A phenylalanine on one of the target's helices offers its ring to a binder, with leucines beside it and charged and polar side chains around them. The target is a bacterial S-adenosyl-L-methionine-dependent methyltransferase, and the binder is a nanobody. All structures and binding outcomes here come from computer prediction, and none has been measured.

Target sequence: MNKQNQNIQAIGGHILDLYLLASFKFKNPHSYTKFRQIKSLKKRTNASVFVETGTYLGVTTKRCAPIFNQVYTIELDKELAELAKSFLSNNKNVEVLQGDALKVLPQLLKREEINDALVFLDGHFSGGITACGEIPEPGIEEIKILAQHKHKIRCIVVDDFRSFGTESSFPTKFELLKAAEEYFHDYEITVHLDQLIIVK

Starting nanobody: DVQLVESGGGVVQPGGSLRLSCVASGYTVNDNVNGWYRQAPGKEREKVAHIFFGDVTDYADSAKGRFTISRDESKNTVYLQMNSLRPEDTAAYYCRAFVISRGRFYWGQGTLVTVSS

Backbone model:
């Protein structure tokens, strides 16, 4: 395939992704809001790698694919992971990893090519088919894992901050903020639009 | 509630064509994920095609270039156009949906396709 054909295919893929963003906006306003925030944080932090826990259908993943050099997304549910792989099959810079984020993240972050990462944490149980590992809200445990690899991480986003403290099996907002301060006190820690945001 | 009803299966000669239909109720086909799967005798069920938001499509290697998934919102129906059929395409074909508002997968009952002379 010559250079011109490769450019045409790349442009076609971006146009399709933009169409998907527009057509899906009203049905999934939370997903579009997530993308706008990720895009803003990417620009602020100059992150080049996107790491996501909780692929779900892969809409956020697909929206992020054109703006990051590499994208890694983790989904516990086998059927959702397979569906997402299918949805993302034309996004060649995307890797869908099936498994428990608490087991997958440590192995992923050992890879030498992963640097300058924006990490988006959204793998908690939400009802329906969304899978739940042994820890229903693993945000604190994920922060501890990320702390082992701080030199690779430019930004951490913990989504759905309002859900913390709403269930007995979930950590409280205070417990989450305390963990963020304990492990990332040298980063800027803020809460914005229902997210805990940790920027280097 | 959510129902998927397939039709259009049958017996066809090699090289022939069939169009499968999946009429959906309880959700809007254009606002959700739809797909076709098949299961040949003695084999596991496998993906044939998906249609996602914005009409993003994906096909199994065995179907590329011969099969086309599409949908018609006005009839709330998902189609699989199967051309250049081969004996190895003989299988039960199932419509599948992931309905976002329900957070669940739903299956149809299946329609038989037999490709033989």

Residues are numbered sequentially along each chain, without an antibody numbering scheme. Initially, the binder's CDR2 covers the target's Leu83, Ser86 and Phe87, while CDR3 meets Tyr56, Leu57, Glu79, Leu80 and Leu83. Every mutation is made in the running best, at first the starting nanobody.

## Mutant 1: D31T+F52G

D31T+F52G is likely to be highly detrimental to binding. In CDR1, Asp31 forms a salt bridge with the target's Lys27; in CDR2, Phe52 rests against the target's Leu83, Ser86 and Phe87. The mutations remove both charge and ring, and no reliable pose emerges. Either loss could be responsible.

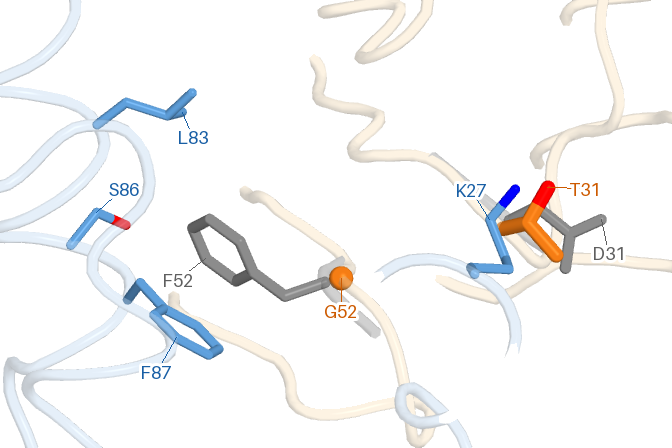
D31T+F52G, overlaid on the earlier pose, near target Lys27, Leu83, Ser86 and Phe87, with old side chains gray, new ones orange and target residues blue. In every panel, a dashed line is a polar contact in that particular model; only those that persist from model to model count as bonds in the text.

## Mutant 2: F52Y+D58S

For F52Y+D58S, the predicted verdict is an equivalent binder, and the running best stands. Tyr52 preserves the ring's packing and hydrogen-bonds to the target backbone at Leu83 and Phe87. Ser58 trades the aspartate's bonds to target Ser86 and Ser89 for one to the Ser86 backbone. The binder's Lys47 replaces His50 in bonding to Ser86. Gains and losses appear to cancel.

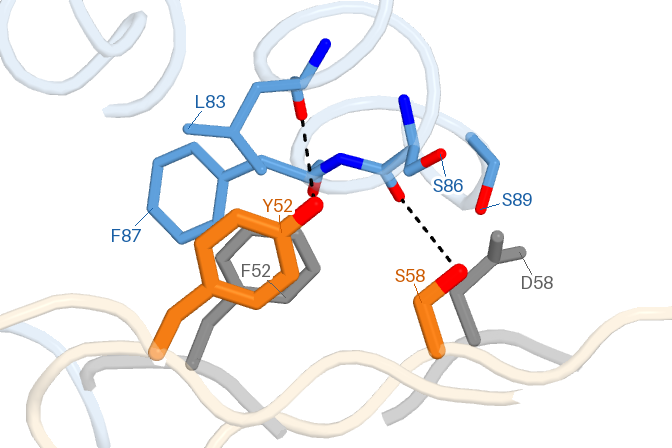
F52Y+D58S beside target Leu83, Ser86, Phe87 and Ser89.

## Mutant 3: V33L+F53I

For V33L+F53I, computed affinity declines sharply. Val33 of CDR1 touches the target's Leu83, and Phe53 of CDR2 lies against its Leu57, Val59 and Phe87. Both replacements are hydrophobic, yet the mutant has no dependable pose, suggesting that shape matters at one or both positions.

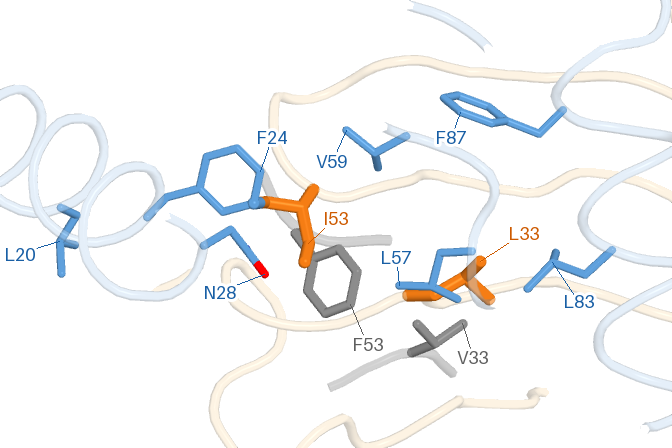
V33L+F53I with target residues including Leu57, Val59, Leu83 and Phe87.

## Mutant 4: I100P+G103S

Should I100P+G103S be adopted, the target is expected to be held about equally tightly, so neither CDR3 mutation is kept. Pro100 packs against target Leu57 as isoleucine does, and its backbone bonds to target Tyr56. Ser103 only grazes the target's Tyr56 and Ile129, where glycine makes no lasting contact. The binder's Asp31 loses its packing against Lys27.

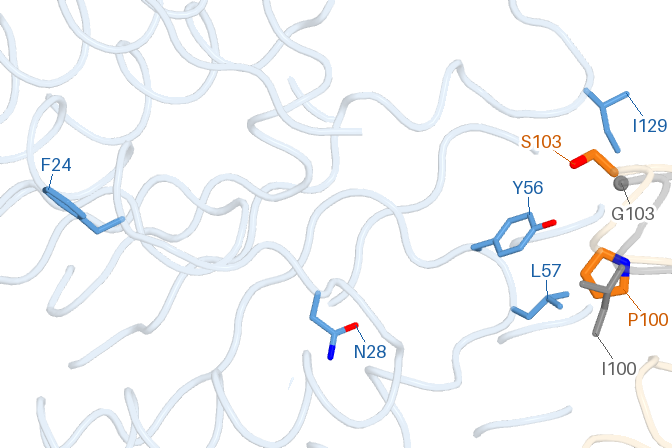
I100P+G103S near target Tyr56, Leu57 and Ile129.

## Mutant 5: F52Y+I100M

Once F52Y+I100M is in the sequence, predicted affinity is lower. Tyr52 again bonds to the target backbone, and Met100 still meets target Leu57, but the binder's His50 and Asp58 lose hydrogen bonds to Ser86 and Ser89, respectively. Since F52Y is tolerated alongside D58S, the cost may lie in the flexible methionine or in pairing Tyr52 with Asp58.

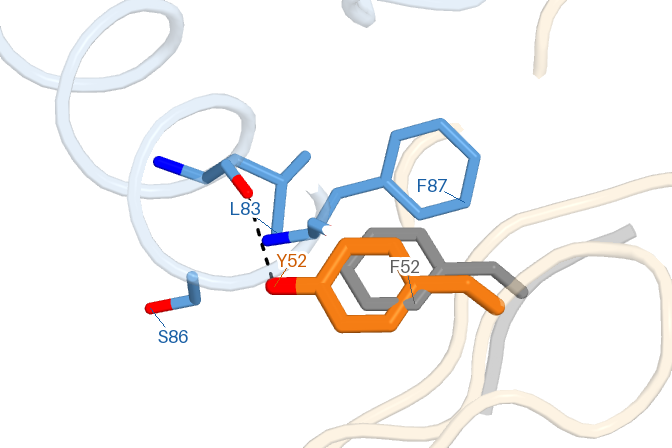
F52Y against target Leu83, Ser86 and Phe87.

## Mutant 6: V56T+G103D

The modelled effect of V56T+G103D is improved target engagement, and this mutant becomes the running best. In CDR2, Thr56 retains valine's packing on target Phe87. Asp103, replacing an unengaged glycine, hydrogen-bonds to the target's Tyr56 and to its backbone at Ile129 and Thr130, and packs against Gly128. A carboxylate accepts hydrogen bonds well, making Asp103 the likelier source of the gain, although neither mutation is tested alone.

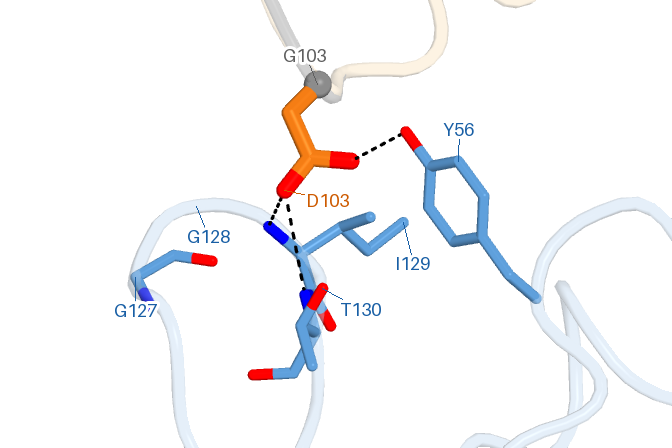
G103D beside target Tyr56 and residues Gly127 to Thr130.

## Mutant 7: F52W+F98W

F52W+F98W is likely to harm binding severely. Trp52 keeps the target's Leu83 and Phe87 but loses Ser86. In CDR3, Trp98 gains a hydrogen bond to target Tyr56 but gives up Leu83 and Ile129. The nanobody shifts, pulling its Phe53 off Phe87 and its Asp58 off Ser89. At least one of the larger rings probably fits poorly.

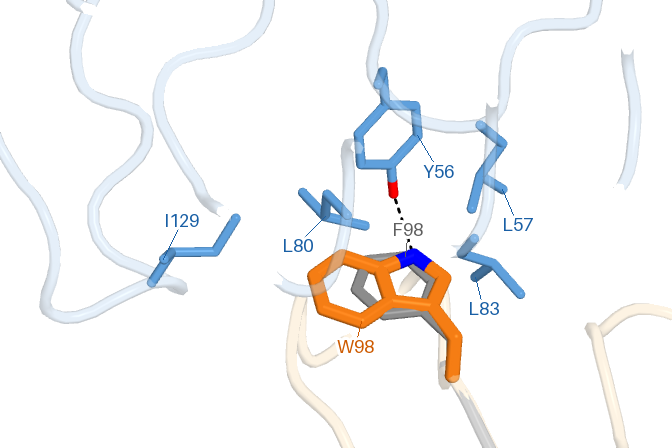
F98W near target Tyr56, Leu57, Leu80, Leu83 and Ile129, with the old binder overlaid on the new pose.

## Mutant 8: D31E+G54N

For D31E+G54N, the predicted verdict is an improved binder, and both mutations are carried forward. Asn54 in CDR2 packs against target Phe87, whereas glycine merely brushes Ser23. Glu31 loses the salt bridge to target Lys27, and the binder's Phe53 lets go of Leu57. The salt bridge thus seems dispensable, and the added cover on Phe87 may outweigh these losses.

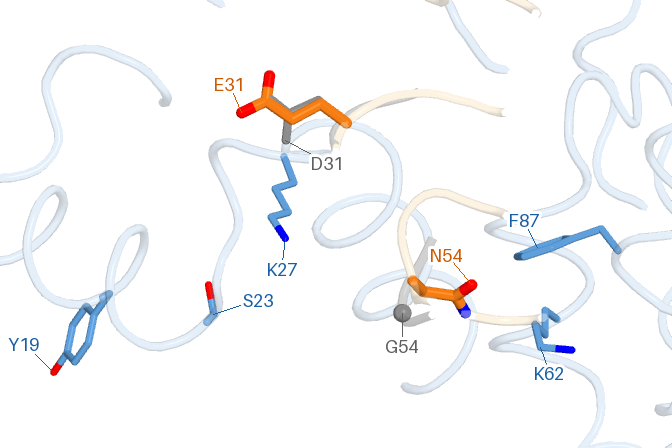
D31E+G54N with target residues including Ser23, Lys27, Lys62 and Phe87.

## Mutant 9: F53M+D58L

For F53M+D58L, computed affinity falls steeply, and no credible pose remains. Methionine replaces the flat ring lying on the target's Val59 and Phe87, while leucine cannot reproduce the hydrogen bonds of Asp58 to the target's Ser86 and Ser89. Both changes could contribute.

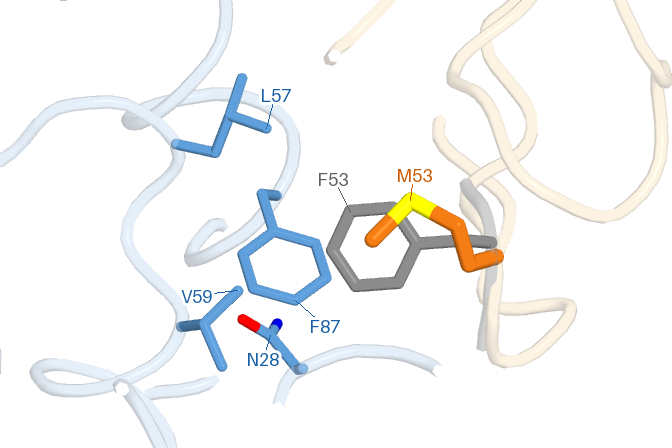
F53M, overlaid on the earlier pose, near target Leu57, Val59 and Phe87.

## Mutant 10: F53L+R96Y

Should F53L+R96Y be adopted, the target is expected to be held far more weakly. Leucine offers a smaller, nonplanar surface to target Val59 and Phe87, and tyrosine lacks the charge with which Arg96 of CDR3 pairs with target Glu79. The pose is too uncertain to separate these effects.

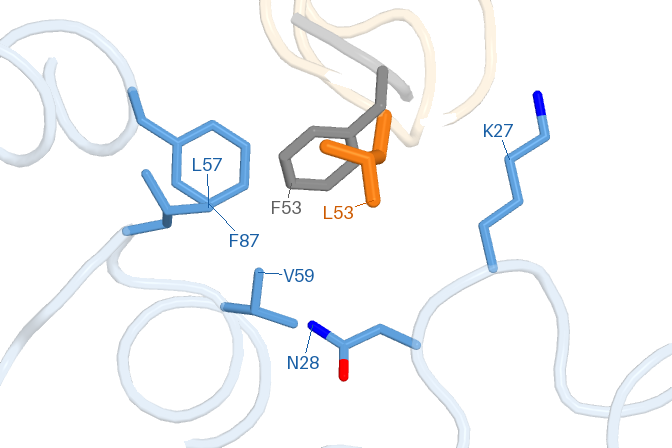
F53L near target Leu57, Val59 and Phe87.

## Mutant 11: F53I+F105L

Once F53I+F105L is in the sequence, predicted affinity is much lower, without a trustworthy pose. Besides the ring at position 53, the binder loses that of Phe105 in CDR3, which covers the target's Glu79, Leu80, Leu83 and Ile129. F53I has now fared badly with different partners, which casts suspicion on it.

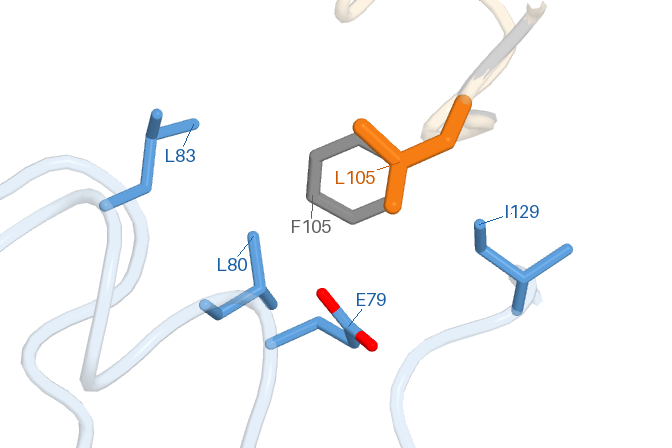
F105L, overlaid on the earlier pose, near target Glu79, Leu80, Leu83 and Ile129.

## Mutant 12: N54D+R104S

The modelled effect of N54D+R104S is stronger engagement, giving a new running best. Asp54 keeps asparagine's packing on target Phe87 and adds a salt bridge to target Lys62, to which the binder's Thr56 now hydrogen-bonds. Ser104 has no stable contact, though arginine only skims target Ile129, and the binder's Asp103 loses its hold on that residue. Charge pairing with Lys62 is the most plausible benefit.

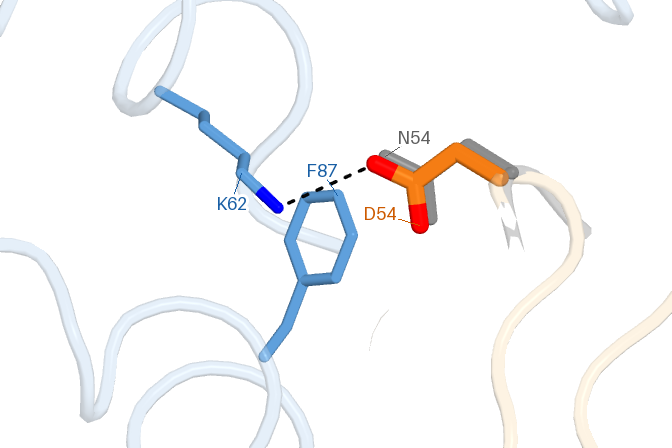
N54D beside target Lys62 and Phe87.

## Mutant 13: E31D+F105S

E31D+F105S is likely to be neutral for binding and is not retained. Either acid at position 31 scarcely reaches target Lys27. Ser105 exchanges the ring's packing for a hydrogen bond to target Glu79. The binder's Val33, His50 and Phe52 lose contact with Leu83, but its Arg96 now packs on Leu83 and Glu79, perhaps compensating.

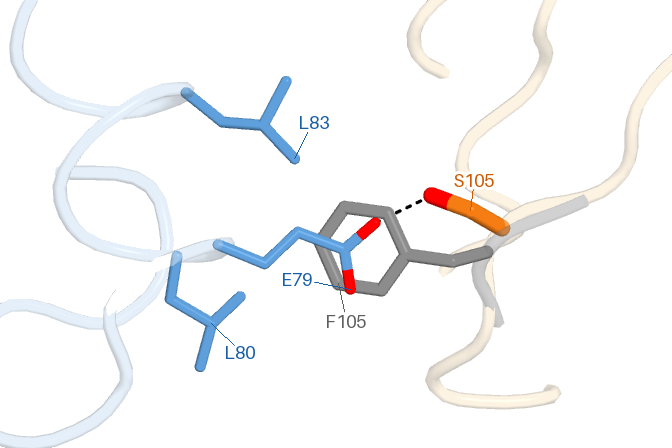
F105S near target Glu79, Leu80 and Leu83.

## Mutant 14: E31W+F105V

For E31W+F105V, the predicted verdict is an impaired binder. Trp31 packs on target Lys25, Val105 hardly reaches target Glu79, and the pose moves. The binder's Val33, His50 and Phe52 again leave Leu83. Valine supplies neither phenylalanine's broad surface nor serine's hydroxyl, though the bulky tryptophan may also be responsible.

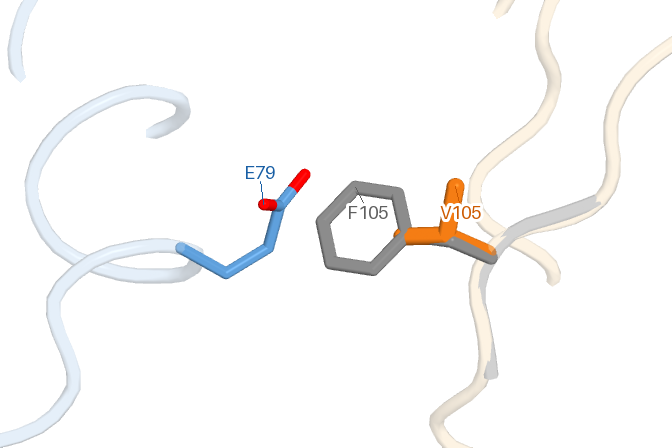
F105V near target Glu79, with the old binder overlaid on the new pose.

## Mutant 15: F52K+F53T

For F52K+F53T, computed affinity drops greatly, and no convincing pose is found. A charged chain and a small polar one replace the CDR2 rings that cover the target's Val59, Leu83, Ser86 and Phe87. This largely nonpolar surface is probably a poor partner for them.

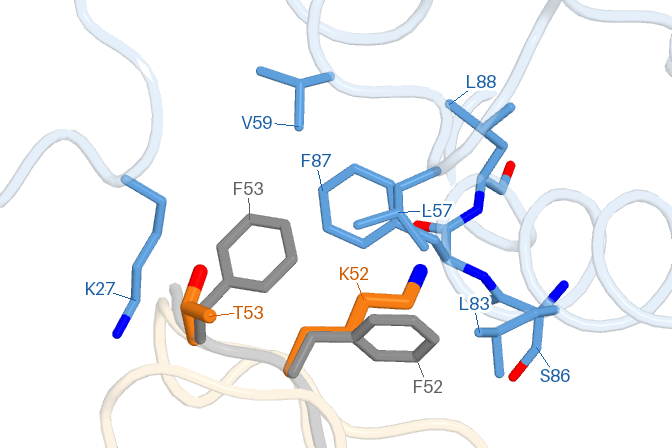
F52K+F53T, overlaid on the earlier pose, near target residues including Val59, Leu83, Ser86 and Phe87.

## What the target asks of a binder

The best design is mutant 12, which carries D31E+G54D+V56T+G103D+R104S relative to the start. It is predicted to bind far better than the starting nanobody, with a confidently modelled interface.

Final nanobody: DVQLVESGGGVVQPGGSLRLSCVASGYTVNENVNGWYRQAPGKEREKVAHIFFDDTTDYADSAKGRFTISRDESKNTVYLQMNSLRPEDTAAYYCRAFVISRDSFYWGQGTLVTVSS

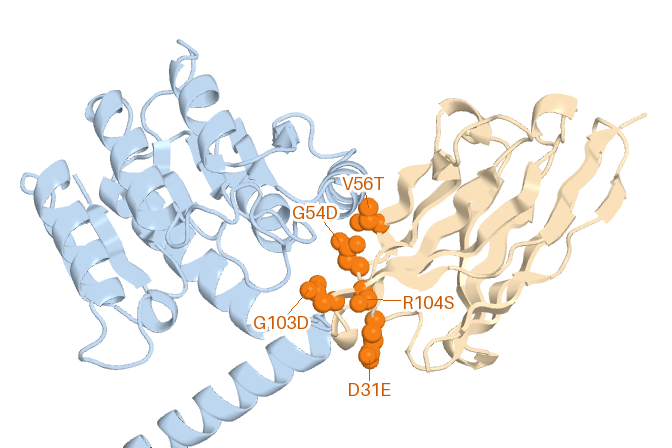
The final complex, with the target pale blue, the binder pale orange and side chains that differ from the start as orange spheres.

The predictions favor a core of medium-sized aromatic rings: the binder's Phe52 and Phe53 around target Phe87, and its Phe98 across target Tyr56, Leu57, Leu80 and Leu83. Every mutant replacing Phe53 is predicted to bind far worse, although each carries a second mutation. Position 52 can accept tyrosine, position 100 proline and position 105 serine, each in a particular pairing and without net gain.

Around this core, the predictions favor matched polar groups: the binder's Asp54 and Thr56 facing Lys62, Asp103 facing Tyr56, His50 and Asp58 facing the target's serines, and Arg96 facing Glu79. A salt bridge to target Lys27 appears unnecessary. They disfavor combinations that remove the CDR2 rings, enlarge positions 52 and 98 to tryptophan, or strip the polar partners from the target's Glu79, Ser86 and Ser89.